User: The target is a DUF5666 domain-containing protein from Chitinophagaceae.

Target sequence: MASKTKKIILYSIAGMVLIGTSIGYKMYNKEHFSVSGTRPSAAIAAIILHQTFSTDSTTAKNTFIGDEANQKIIQVDGEIAAIKEDQQGNTIILLKTATDGAFINCTMEGRTERINAGSKIVLKGICTGYNFDSEMGIPGDVILIRCIISN

Starting binder: NRMSMEELLEEFRRYLKKFNDIYFEFIKRYGKEGEDFEEFDRLYGKFVREFNEFVRMKNAAGADYDELYEYFRDALKDILKAIEKFKKFVD

Backbone model:
Amino acid sequence: MASKTKKIILYSIAGMVLIGTSIGYKMYNKEHFSVSGTRPSAAIAAIILHQTFSTDSTTAKNTFIGDEANQKIIQVDGEIAAIKEDQQGNTIILLKTATDGAFINCTMEGRTERINAGSKIVLKGICTGYNFDSEMGIPGDVILIRCIISN
Amino acid sequence: NRMSMEELLEEFRRYLKKFNDIYFEFIKRYGKEGEDFEEFDRLYGKFVREFNEFVRMKNAAGADYDELYEYFRDALKDILKAIEKFKKFVD
Repeated sequence: MASKTKKIILYSIAGMVLIGTSIGYKMYNKEHFSVSGTRPSAAIAAIILHQTFSTDSTTAKNTFIGDEANQKIIQVDGEIAAIKEDQQGNTIILLKTATDGAFINCTMEGRTERINAGSKIVLKGICTGYNFDSEMGIPGDVILIRCIISN
Repeated sequence: NRMSMEELLEEFRRYLKKFNDIYFEFIKRYGKEGEDFEEFDRLYGKFVREFNEFVRMKNAAGADYDELYEYFRDALKDILKAIEKFKKFVD
């Protein structure tokens, strides 16, 4: 006797899983707005962007880094210094700056098509930070995430 | 005993801070000219680039941990030699 009670319990568990999966999927999609469909709030050259952060990081953070509810998408153009890959398989593009050893560090949204170091590129993404060693006064990378190629 | 990547970064950062102090003390005493300064400046630039690369690659270091470790261990040896050489100018 696989009773009606066992079937009802099984259908109830399956229903809760379906509802939970649907809610999770909807919340996941809601949080991942499209960078490609969003107009950038600023456009700036990679060299100038990094210089702005290295000259006055407080003002640059207020200008280019939004808060969690109001993230800023910026468009950046520059020369590709290097191309790397993160642990998740996303392409990382390092854009040349005027500061030796420091770059605009762009984590692309997924794997990026044929691109080469030395080429000029235009991309847009979310600016999230600036690496700076305040004890030694050493500027590092400006960090962009969820980047896509513009044009 | 191998250090973790985080421990290796902290060790390199500690020596870079010492080298940084010697570099600016050298500039204060001797200025920014001459063959010794040119070598010091080149090494300072090199170690700053290596530090930034180390920070950058810590999150991107996948299957190449053994090669990455050897590279930065060698960088650590290089900065120690440079500290020994240039410490004499500021002692």

All structures and binding effects discussed here are computed rather than measured.

What does K17I+R49N do to the starting binder?

Model: It is predicted to weaken binding greatly, and no reliable pose emerges. In the starting design, K17 on helix 1 rests against the target's E135 and M136, while R49 on helix 2 forms a salt bridge with its D100. Losing positive charge beside these acidic residues may be the cause, though the two effects cannot be separated. The starting design remains the reference.

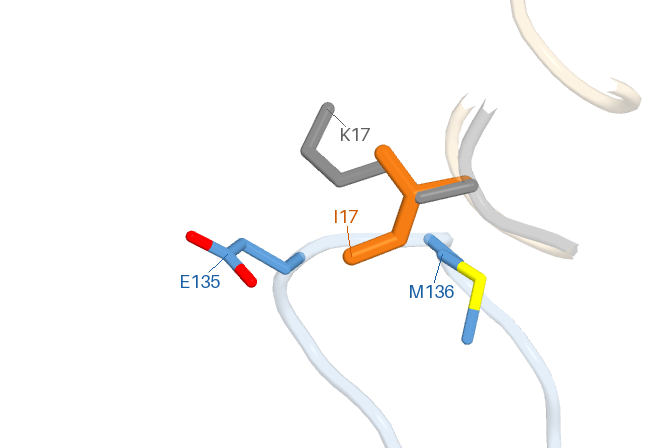
K17I near target E135 and M136, overlaid on the earlier pose, with the old side chain gray, the new one orange and target residues blue. These views use one predicted model apiece and draw its polar contacts as dashes; the text follows the consensus of the predictions, so the two can differ.

User: What about N52L+N59R?

Model: This is predicted to be neutral, so the reference stands. On helix 2, N52 hydrogen-bonds to the target's P139 backbone, whereas leucine lies against its G101, A102 and I138, perhaps compensating through nonpolar contact. Position 59 only shifts from grazing the target's Q87 to grazing N131.

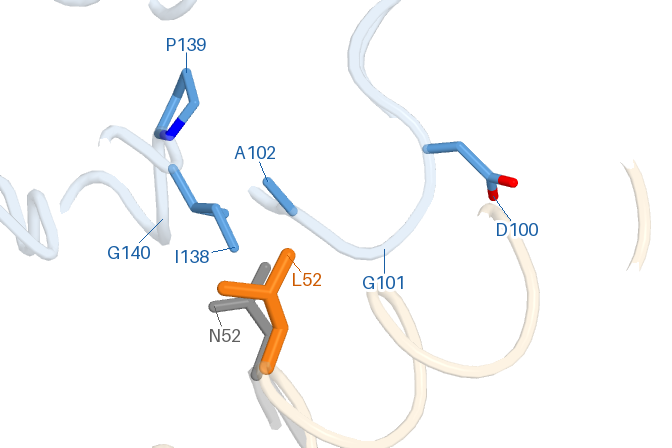
N52L beside target G101, A102, I138 and P139.

User: And A60V+A75K?

Model: The variant scores above the reference and replaces it. Neither alanine had a steady target contact, and K75 on helix 3 has none either. In the loop, V60 now brushes the target's E85, D86, Q87 and I92, and the neighboring A61 gains a backbone hydrogen bond to E85, although the binder's E53 loses its salt bridge to K84. A better-seated loop is a plausible but unproven explanation.

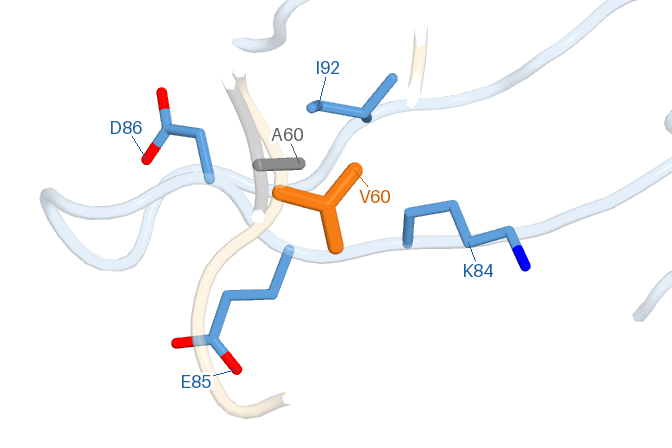
A60V near target K84, E85, D86 and I92.

User: How does Y44F+A61P fare?

Model: It is predicted to be strongly deleterious, with no dependable pose, and is discarded. Proline lacks an amide hydrogen and restricts the backbone, so it could disrupt A61's bond to the target's E85. Y44 on helix 2 only skims the target's M136 and I138, but its lost hydroxyl could also matter.

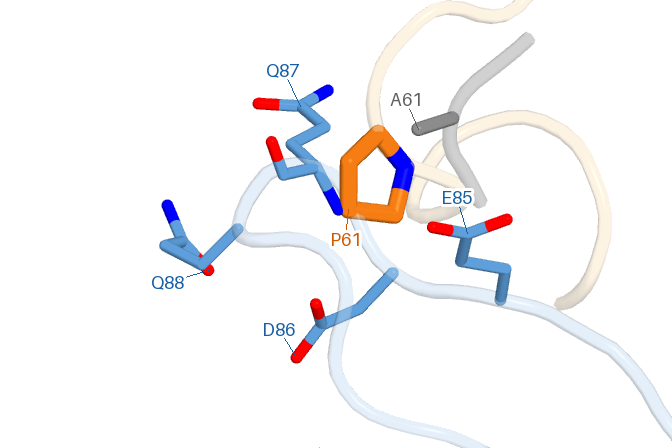
A61P overlaid on the earlier pose, near target E85 to Q88.

User: What happens with R56S+K58E?

Model: Predicted binding weakens sharply and the placement becomes uncertain, so the reference stays. R56 on helix 2 lies against the target's L94 and F103, hydrogen-bonds to the G101 backbone and pairs with D141. Serine is too short to do all this, making it a likelier cause than the charge reversal at K58, which only grazes the target's Q87.

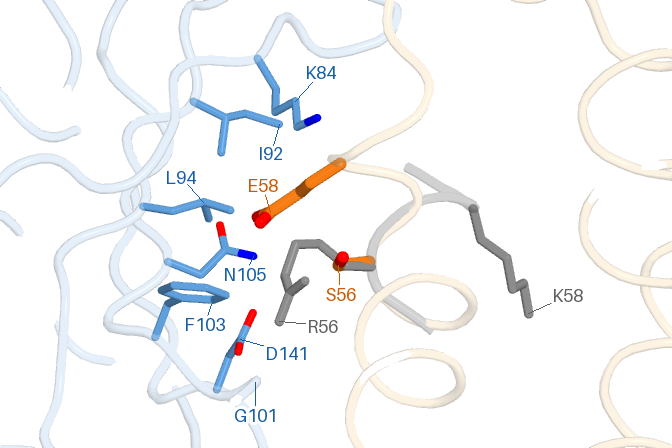
R56S+K58E overlaid on the earlier pose, with target residues including L94, G101, F103 and D141.

User: What about N20Q?

Model: It is predicted to strengthen binding and becomes the reference. N20 on helix 1 already touches the target's M136. Glutamine keeps that contact and adds a hydrogen bond to the M136 backbone, presumably because it reaches one carbon farther. The gain comes despite the binder's N52 losing a hydrogen bond to the target's G101.

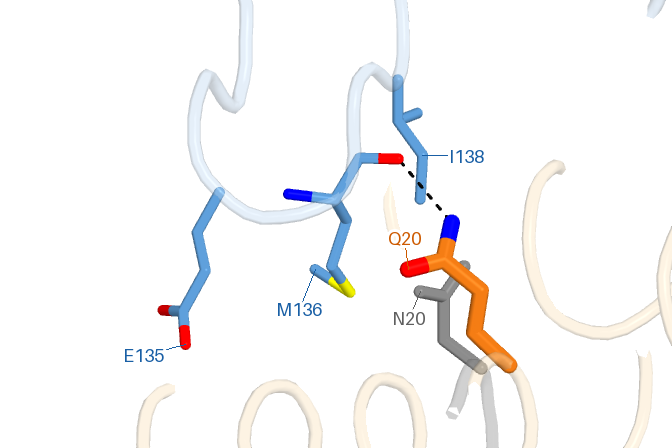
N20Q beside target E135, M136 and I138.

User: And R13K?

Model: The variant scores about level with the reference, which is kept. R13 on helix 1 forms salt bridges with the target's D133 and E135 and leans on M136. Lysine retains the D133 and M136 interactions, suggesting that the E135 bridge is dispensable.

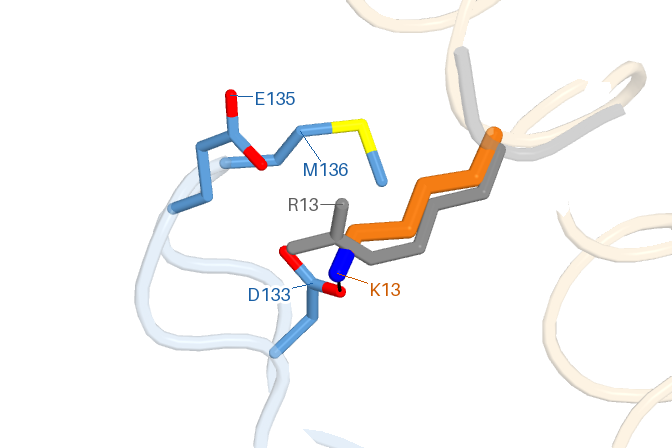
R13K with target D133, E135 and M136.

User: What does M5A+D21E do?

Model: It is predicted to be beneficial and is carried forward as the reference. Neither helix 1 position steadily touches the target, before or after. Elsewhere, the binder's R13 and F51 settle against the target's D133, while R13 loses its E135 salt bridge. These shifts do not clearly explain the gain.

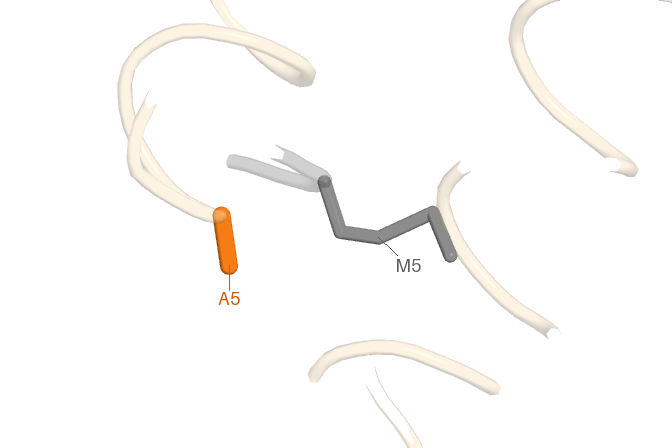
M5A, with no target residue close enough to draw.

User: How about A5K+K75R?

Model: This scores below the reference and is dropped. Both positions remain without steady target contacts. The binder's R13 regains its bridge to the target's E135 and E53 loses its bridge to K84, but any link to the substitutions is unclear.

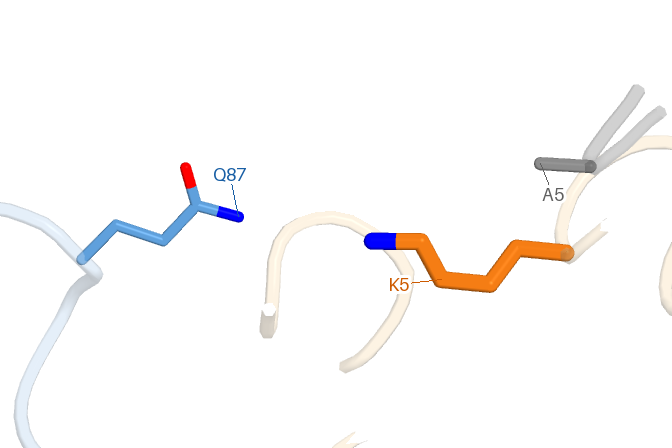
A5K, shown with target Q87.

User: And R56K+A63L?

Model: The pair is predicted to weaken binding severely, leaving no trustworthy pose, and is not kept. Lysine preserves the charge but lacks arginine's broad guanidinium group, which may be needed to engage the target's G101 and D141 together. A63 in the loop only brushes the target's Q87, though a bulkier leucine could contribute to the loss.

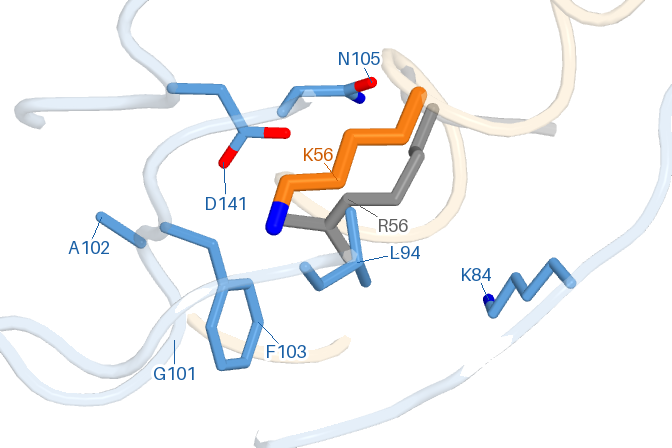
R56K overlaid on the earlier pose, near target L94, G101, F103 and D141.

User: What about L16F+R56W?

Model: It scores far below the reference, which stays. On helix 1, F16 keeps leucine's contact with the target's M136 and adds I138. W56 meets the target's K84, I92 and N105, hydrogen-bonding to the last, but gives up arginine's links to G101 and D141. The binder's Q20 hydrogen bond and R49 salt bridge also disappear, so the new contacts seem a poor exchange.

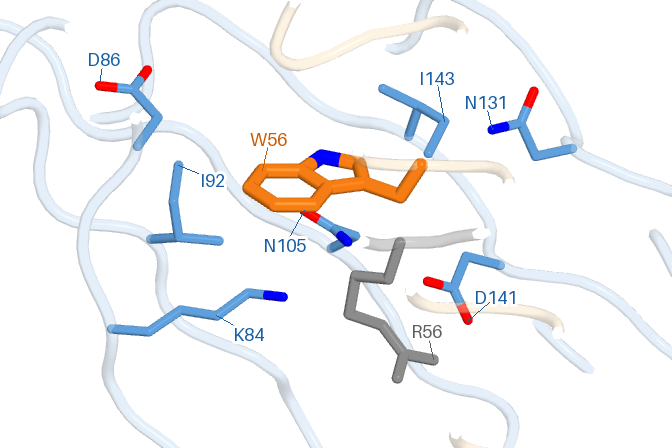
R56W among target residues including K84, I92, N105 and D141.

User: How does K17Y+E53Q compare?

Model: It is predicted to be deleterious and is set aside. Y17 touches the target's M136 as lysine did, while Q53 on helix 2 loses glutamate's salt bridge to the target's K84. That loss may matter, but an earlier variant improved without the bridge, so K17Y could be responsible too.

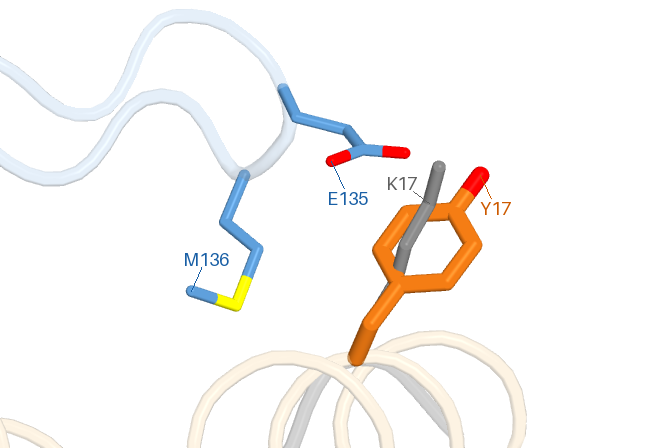
K17Y near target E135 and M136.

User: And G62D?

Model: Predicted binding is essentially unchanged, and so is the reference. In the loop, aspartate makes fuller contact with the target's Q87 than glycine does, with no evident benefit.

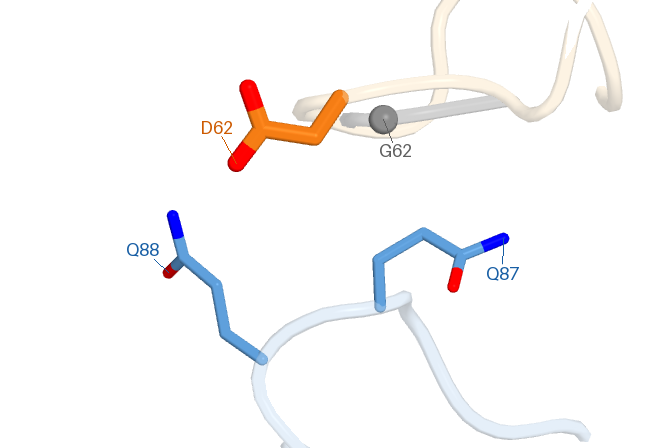
G62D beside target Q87 and Q88.

User: What happens with R13V+N52Q?

Model: This is predicted to weaken binding substantially and is rejected. V13 still touches the target's M136 but loses the D133 salt bridge. Q52 keeps a hydrogen bond to the target's P139 backbone but loses the one N52 makes to G101 in this reference. Since K13 and L52 were tolerated earlier, the missing charge at position 13 is the likelier cause.

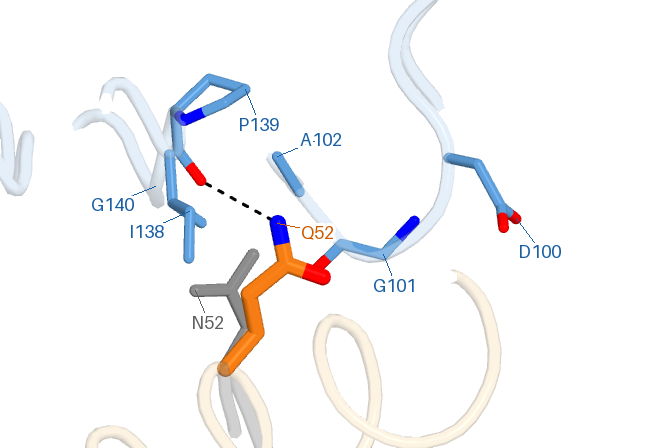
N52Q near target G101, A102, I138 and P139.

User: What about L16A+R49K?

Model: It scores below the reference and is not adopted. A16 still touches the target's M136, with less nonpolar surface to offer. K49 keeps the salt bridge to the target's D100 but loses arginine's contact with G101. Either reduction could account for the decline.

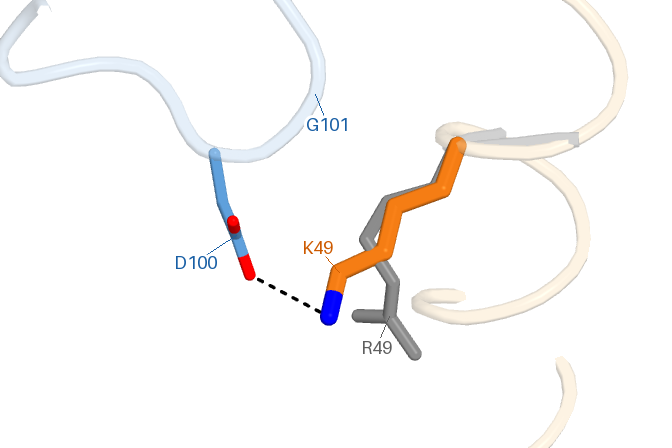
R49K with target D100 and G101.

User: And R56F?

Model: It is predicted to be highly deleterious, so the reference holds. Phenylalanine lies against the target's N105 and I143, abandoning L94, F103, G101 and D141, and the binder's Q20 loses its hold on M136. This lone substitution shows that R56 matters in the predictions, probably because it combines reach, charge and hydrogen bonding.

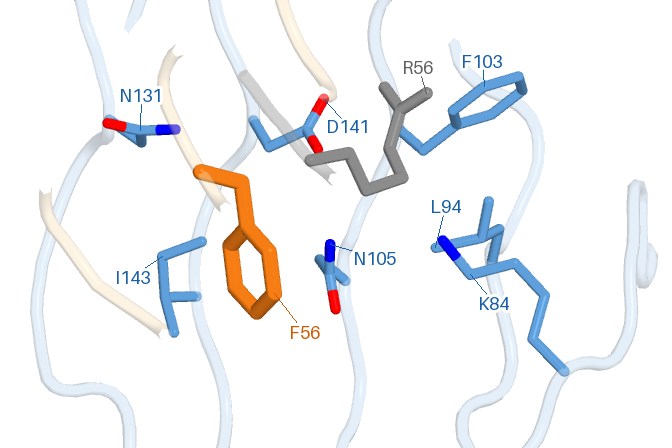
R56F among target residues including L94, F103, N105, D141 and I143.

User: Which design is best overall, and what does this target want?

Model: The best carries M5A+N20Q+D21E+A60V+A75K. It scores far above the start, with a confidently predicted interface.

Final binder: NRMSAEELLEEFRRYLKKFQEIYFEFIKRYGKEGEDFEEFDRLYGKFVREFNEFVRMKNVAGADYDELYEYFRDKLKDILKAIEKFKKFVD

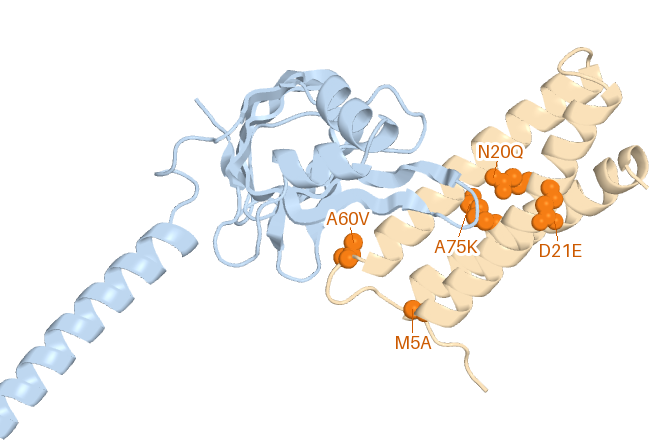
The final complex, with the target pale blue, the binder pale orange and side chains that differ from the start as orange spheres.

On helix 2, the predictions favor arginine at binder position 56, lying across the target's L94 and F103 and bonding to G101 and D141. Every variant replacing it fares much worse. With less certainty, they favor R49 opposite the target's D100 and E53 opposite K84. The binder's V48 and F51 supply nonpolar contact with I138 and M136, respectively, while position 52 appears to accept asparagine or leucine.

On helix 1, they favor arginine or lysine at 13 for the target's D133, and glutamine at 20 for the M136 backbone, with L16 and K17 against that methionine. In the binder's loop, they lean toward V60 beside the target's D86.

Avoid replacing R56 and, more tentatively, removing the positive charges at 13, 17 or 49 or placing proline at 61. Added contacts alone do not guarantee stronger predicted binding.